Researcher: What surface does this 63-residue minibinder cover on its target, a YdhG-like domain-containing protein from the Terrabacteria group?

The target sequence is: MSTKQPAMSPSDQPVTEVLDRATGPRRAEADELLAMFGEVSGAPPVVWAGRIIGFGEYRYRYESGRTGLSPRLAFAPGSTKHTIYLPEHFAERWPDLLSQLGPHDASKVCLYLKRLTGVDRGVLRELLERTLAETPSTTS

The starting binder is: MPGNYFSKAEVEAMMDRMRELMRIIKASGGKDIEAIDDVYDLFNAIILHHPEYADELEAIMKM

Here is the predicted structure of the unmutated complex.
Amino acid sequence: MSTKQPAMSPSDQPVTEVLDRATGPRRAEADELLAMFGEVSGAPPVVWAGRIIGFGEYRYRYESGRTGLSPRLAFAPGSTKHTIYLPEHFAERWPDLLSQLGPHDASKVCLYLKRLTGVDRGVLRELLERTLAETPSTTS
Amino acid sequence: MPGNYFSKAEVEAMMDRMRELMRIIKASGGKDIEAIDDVYDLFNAIILHHPEYADELEAIMKM
């Protein structure tokens, strides 16, 4: 009898099921993001929480003091946009990178790209490298 | 150490927005693809940082 999975843990769900959430021209863009995230992280893609493609694992502490696992890099393909998960307050911390990135929207923890057209891939790669520097792998 | 994630008030507002999006999706007969993407964006942002809300998030998705 299977046990209930923790809400945030890596899963066996096929990565292609999540990539297929991107439709039309975004499907090839999702493949490009998958390749870039893999190259930057050196880790294989794994599905988290049903719709998040994550790379690597790190342990971090919630505000409550509890600890959990999170992917080191993560994105979620969608039918209208790609969502990339970056460190808290990344837009306040790295405004010069965002000003050079190209078309995007941002929240506290999410970078939204409707298309990759016009997005500077070097700047995007730099954002991912900075995210990795703040999410060092755990060995246990 | 990571800084602040979402406060309780912020998560509650995000979940209220999710409830509104679910009503929009239902009214469209499941055809408002932007609302569908938006509700899952909120779901993912919350669960990545506050997995304690998993049961409530699942309940919203079943509205």

Modeller: It covers a set of strands and their surrounding loops, mostly with its second helix. Binder L48 sits among target M8, I52, P71 and Y85, binder N44 hydrogen-bonds to that same Y85, and binder D37 meets the target loop from G78 to T80. The binder's N-terminal loop reaches target Y60, E88 and K108. These structures and all changes in binding are computed, not measured in a laboratory.

Researcher: Each round mutates the best design so far, the incumbent. What do Y5T and N44H do?

Modeller: The pair scores below the starting design, which stays. Binder Y5 rests against target E88 and makes a backbone hydrogen bond to K108, while binder N44 lies against target I52 and Y85. A histidine ring may not reproduce the asparagine's hydrogen bond, but the variant cannot be placed reliably, and either mutation could be responsible.

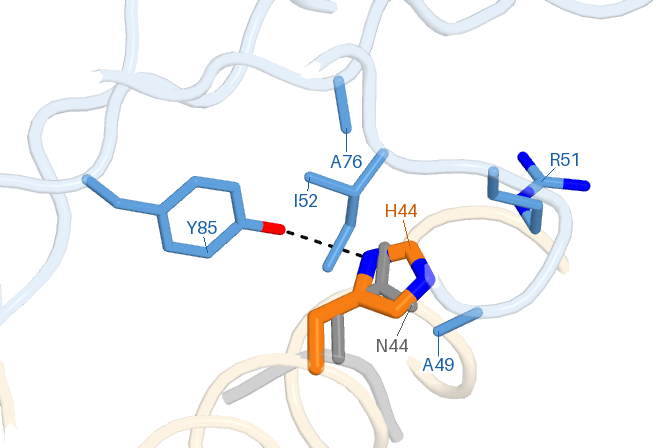
Binder N44H, with the old side chain gray, the new one orange, and target residues including R51, I52 and Y85 blue. Throughout, dashed lines are the polar contacts of just the one model drawn; the text goes by what most predictions agree on, which may be fewer bonds.

Researcher: How about E10Q with I33E?

Modeller: Predicted binding is about the same, so neither is kept. In the first helix, binder Q10 turns a salt bridge to target K108 into a hydrogen bond. In the second, binder E33 trades packing against target T80 for a hydrogen bond to S79, while binder D37 loses some contact with that serine. The exchanges may roughly cancel.

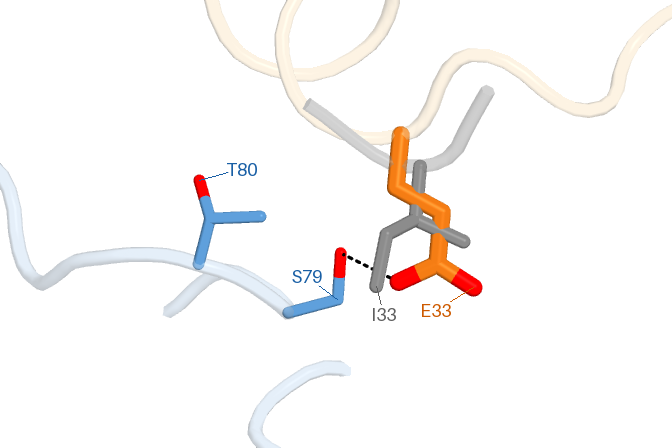
Binder I33E beside target S79 and T80.

Researcher: And D37R with L48V?

Modeller: They score far below the incumbent and are dropped. Binder D37 hydrogen-bonds to the backbone of target S79 and T80, a job suited to a short carboxylate and probably not to a long, positive arginine. Valine also has less reach than leucine into the hydrophobic patch around target P71. Without a dependable model of the complex, both explanations are inferences.

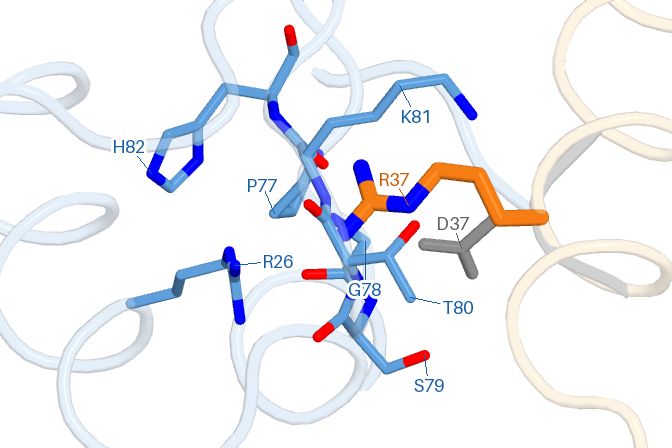
Binder D37R, overlaid on the earlier design's pose, near target G78, S79 and T80.

Researcher: What happens with M1G and I33L?

Modeller: This pair is predicted to boost binding greatly and becomes the incumbent. Binder M1 has no consistent partner, whereas G1 grazes target Y58 and Y60. Binder L33 only brushes target S79 and T80, its neighbour E34 now rests on that threonine, and binder D37 loses some contact with the serine. Removing the methionine side chain may let the terminus settle, but such light contacts hardly explain so large a gain, and neither mutation can claim it alone.

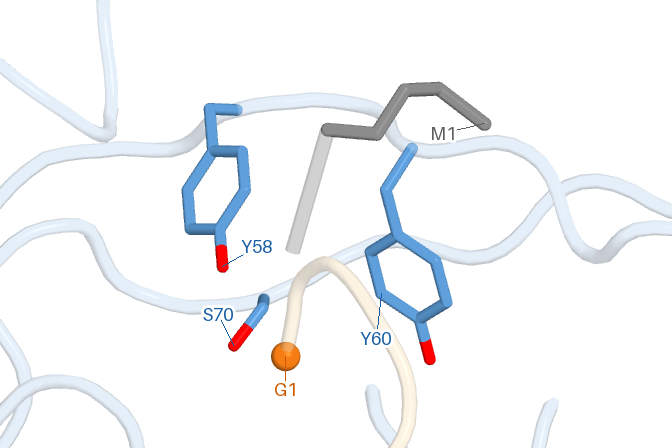
Binder M1G near target Y58, Y60 and S70, with the old binder overlaid on the new pose.

Researcher: From there, what do N44Y and D55A give?

Modeller: A variant that scores far below the incumbent and is discarded. Binder Y44 spreads across target A49, R51, I52 and Y85 and bonds to the A49 backbone, but gives up the hydrogen bond to Y85. Binder L48 also loses touch with target I52. Position 55, in the binder's third helix, has no stable contact before or after, so the likelier cause is the bulky ring disturbing the fit, despite touching more residues.

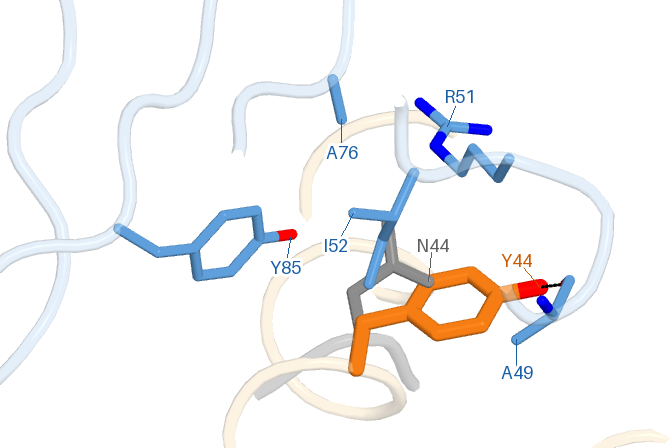
Binder N44Y among target A49, R51, I52 and Y85.

Researcher: What about L48G and A54L?

Modeller: They are predicted to diminish binding sharply, and the incumbent stands. Glycine removes the whole side chain that fills the patch at target M8, I52, P71 and Y85, and it tends to destabilize helices. Leucine adds bulk where binder A54 just reaches target A7. Either could hurt, and the new arrangement is too uncertain to tell.

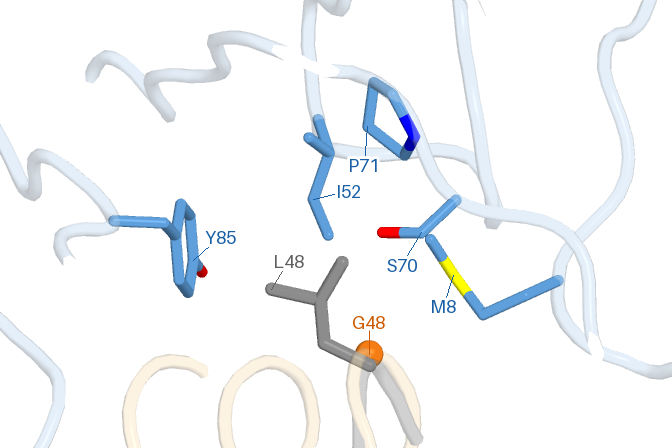
Binder L48G facing target M8, I52, P71 and Y85.

Researcher: How does the round with G1R and A45F go?

Modeller: It scores far below the incumbent, so both are rejected. These small binder residues make only glancing contacts, G1 with target Y58 and Y60, and A45 with target Y85, V109 and C110. A light contact need not mean spare room, and the large replacements may crowd the interface, though no trustworthy placement confirms it.

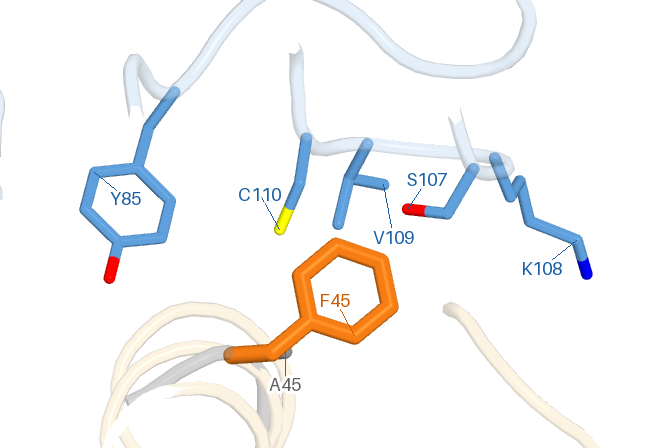
Binder A45F, overlaid on the earlier design's pose, near target Y85, V109 and C110.

Researcher: What does Y5V do alone?

Modeller: It scores above the incumbent and is carried forward. Binder V5 keeps both the packing against target E88 and the backbone hydrogen bond to K108, so the aromatic ring looks dispensable, although unchanged contacts leave the gain unexplained. A compact nonpolar side chain may suit this loop. The similarly shaped threonine appears only alongside N44H, so it offers no clean comparison.

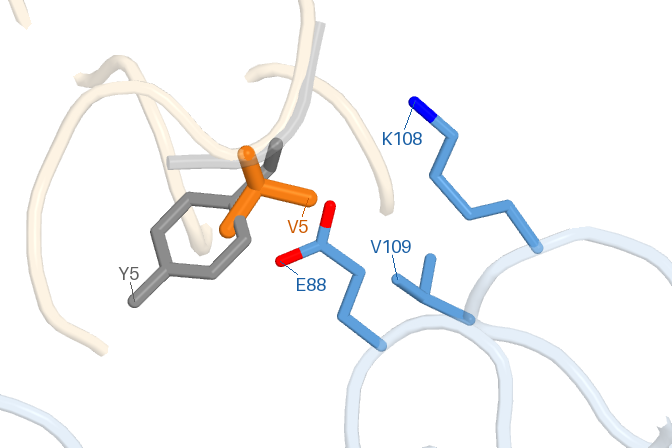
Binder Y5V beside target E88, K108 and V109.

Researcher: And D37T together with N44I?

Modeller: Predicted binding is greatly diminished, and neither stays. The variant has no reliable docked structure, but threonine lacks the charge that binder D37 presents to the target's S79 and T80 backbone, and isoleucine cannot replace binder N44's hydrogen bond to target Y85. Two polar anchors are probably weakened at once.

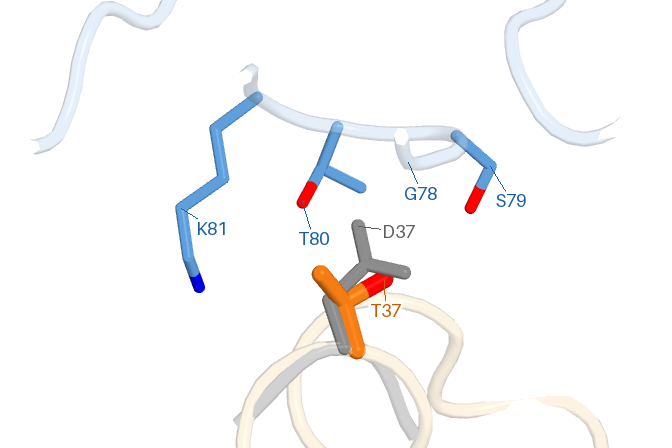
Binder D37T, overlaid on the earlier design's pose, at the target loop from G78 to K81.

Researcher: What comes of D37I and L48H?

Modeller: These also score far below the incumbent and are set aside. An isoleucine side chain cannot accept hydrogen bonds from the target loop, and histidine brings polarity to the greasy patch around target I52 and P71. Both are plausible mismatches, but where this binder would sit is unclear.

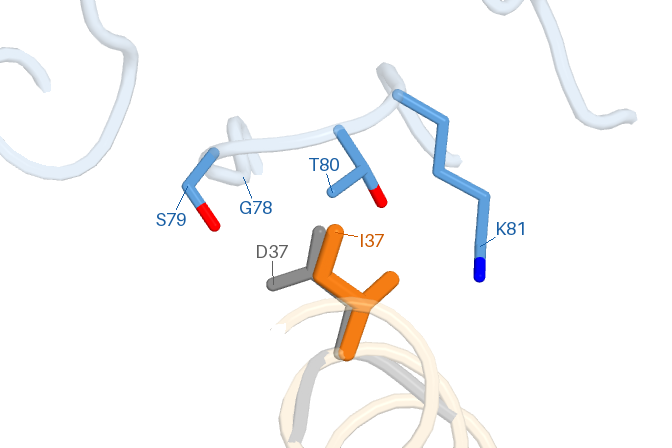
Binder D37I, overlaid on the earlier design's pose, beside target G78, S79, T80 and K81.

Researcher: How do L48Y and E52I fare?

Modeller: They score about level with the incumbent, which remains. Binder Y48 keeps target M8, P71 and Y85 and exchanges target I52 for A74, suggesting that the patch can accommodate a ring. The binder's own position 52, in a loop, makes no lasting contact either way. Elsewhere, binder G1 gains a backbone hydrogen bond to target Y60, while binder I47 loses target M8.

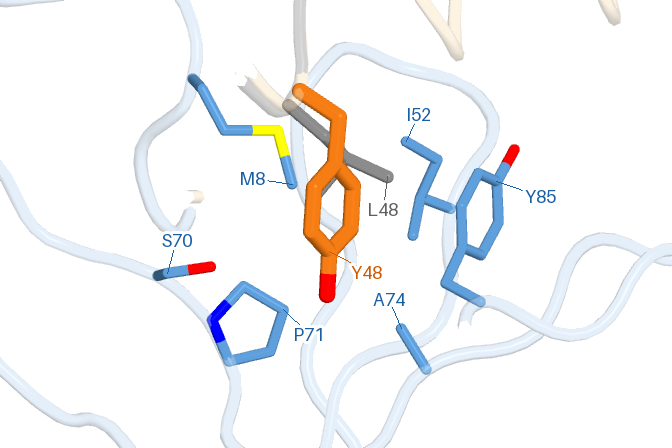
Binder L48Y among target M8, I52, P71, A74 and Y85.

Researcher: What about the neighbouring mutations Y40T and D41N?

Modeller: Together they are predicted to boost binding, and both join the incumbent. Binder T40 still leans on target R51. Binder N41 loses the salt bridge to target K81, keeps its contacts with T83 and Y112, and adds a hydrogen bond to Y85. Target R51 also gains packing from binder F43 and a salt bridge from binder E58, and binder P51 meets target Y62. The smaller threonine may let other residues gather around the arginine, but the two mutations' shares cannot be separated.

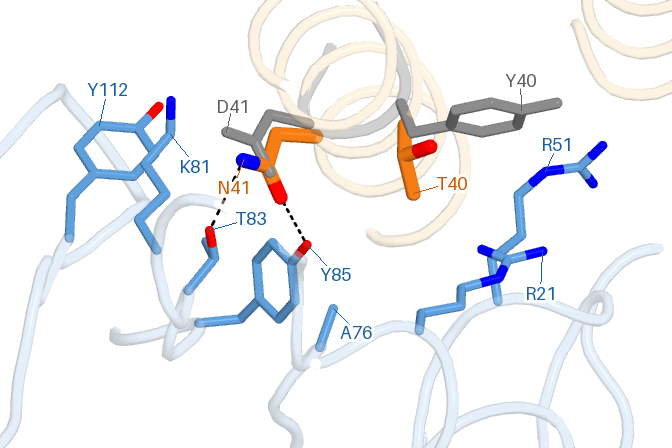
Binder D41N and Y40T with target R51, K81, T83, Y85 and Y112.

Researcher: What does L48K do by itself?

Modeller: It scores far below the new incumbent, so leucine stays. No convincing complex emerges, but the loss here belongs to one position. Lysine would put a charge among target M8, I52, P71 and Y85, probably shedding its water without finding a compensating partner.

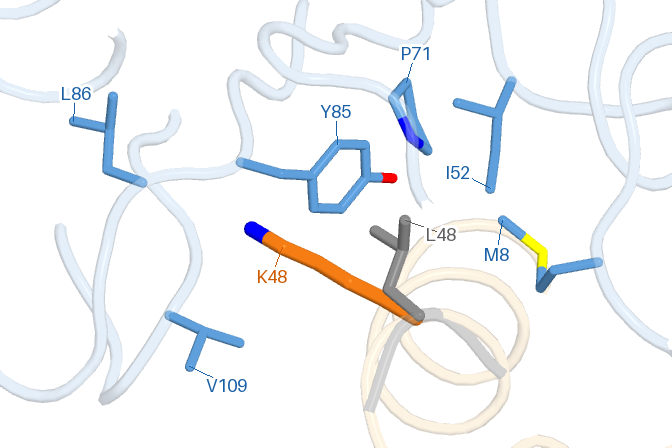
Binder L48K, overlaid on the earlier design's pose, near target M8, I52, P71 and Y85.

Researcher: And E34I with L48E?

Modeller: The pair is predicted to diminish binding severely and is dropped. Binder E34 only skims target T80 and K81, whereas binder L48 is well packed. The new contacts are uncertain and E34I may contribute, but alongside the lysine result this suggests that the hydrophobic patch disfavors either charge.

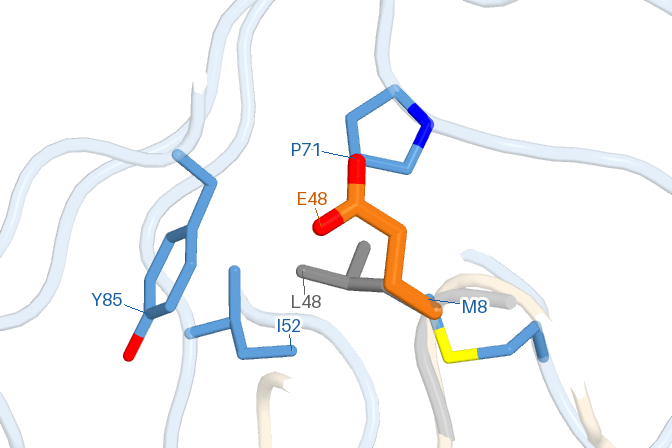
Binder L48E, overlaid on the earlier design's pose, facing target M8, I52, P71 and Y85.

Researcher: How does F43I compare?

Modeller: It scores below the incumbent, which keeps its phenylalanine. Binder F43 lies against target R51, which isoleucine scarcely reaches; a flat aromatic ring probably suits arginine better. Binder N41 also loses its bond to target Y85, and binder I47 its packing on target A49. New contacts, including a salt bridge from binder E34 to target K81, apparently do not compensate.

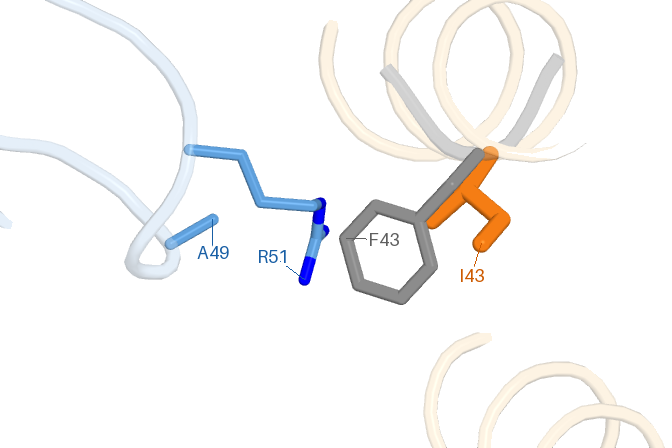
Binder F43I beside target A49 and R51.

Researcher: What follows from N41D and A45T?

Modeller: Predicted binding is essentially unchanged, so the incumbent holds. Binder D41 regains the salt bridge to target K81 and still bonds to T83, but loses the Y85 bond and its packing on T83 and Y112. Binder T45 grazes the same residues as alanine, and binder E10 loses its bridge to target K108. Aspartate and asparagine thus both seem workable at position 41, though A45T blurs the comparison.

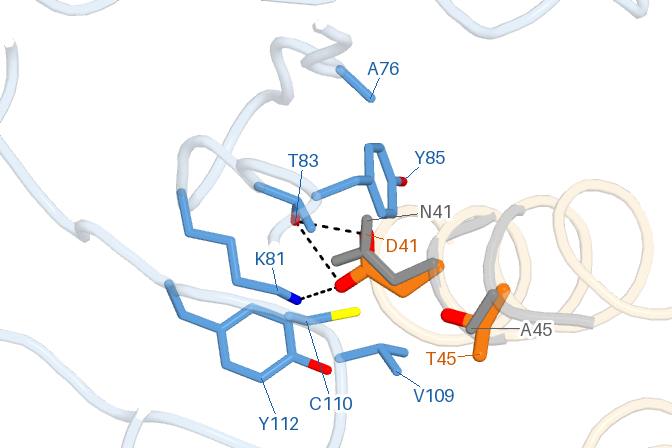
Binder N41D and A45T with target K81, T83, Y85, V109 and Y112.

Researcher: And the round with L48F and E52I?

Modeller: It scores below the incumbent and is not adopted. Like tyrosine, binder F48 reaches target A74 at the expense of target I52. Binder position 52 loses a faint contact with target Y62, and binder P2, L33 and N41 lose packing on target Y60, S79 and T83 respectively, although binder G1 and D37 gain hydrogen bonds. The ring may shift the binder slightly. The tyrosine round starts from a different incumbent, so the difference cannot be pinned on the hydroxyl.

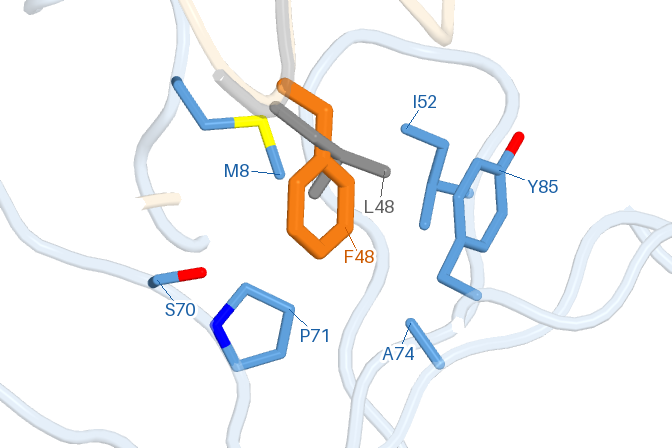
Binder L48F among target M8, I52, P71, A74 and Y85.

Researcher: Which design ranks highest overall?

Modeller: The one carrying M1G, Y5V, I33L, Y40T and D41N. It scores far above the start, and its interface is predicted with confidence.

Its sequence is: GPGNVFSKAEVEAMMDRMRELMRIIKASGGKDLEAIDDVTNLFNAIILHHPEYADELEAIMKM

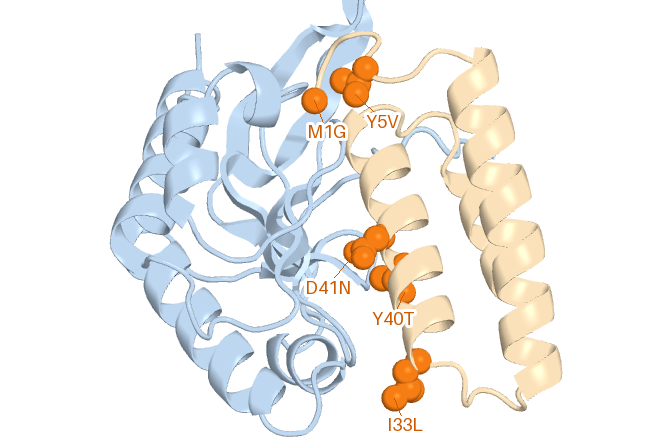
The whole final complex, with the target pale blue, the binder pale orange and side chains that differ from the start as orange spheres.

Researcher: What does this target want from a binder?

Modeller: The predictions favor a second helix that combines short polar side chains with a hydrophobic anchor. They favor aspartate at binder position 37 for the backbone of target S79 and T80, asparagine or aspartate at 41 for target T83, and asparagine at 44 for target Y85, although all three preferences rest on paired mutations. At 48 they favor leucine against target M8, I52, P71 and Y85, with tyrosine tolerated in one setting. Around target R51 they favor an aromatic binder F43, accompanied in the best design by a small T40, packing from M61 and a salt bridge from E58.

At the binder's edges, they favor valine at 5 beside target E88, and glycine at 1 paired with leucine at 33. They argue against charge or a shortened side chain at 48, replacing the aspartate at 37 or the asparagine at 44, losing the ring at 43, and adding bulk at 1 and 45 together.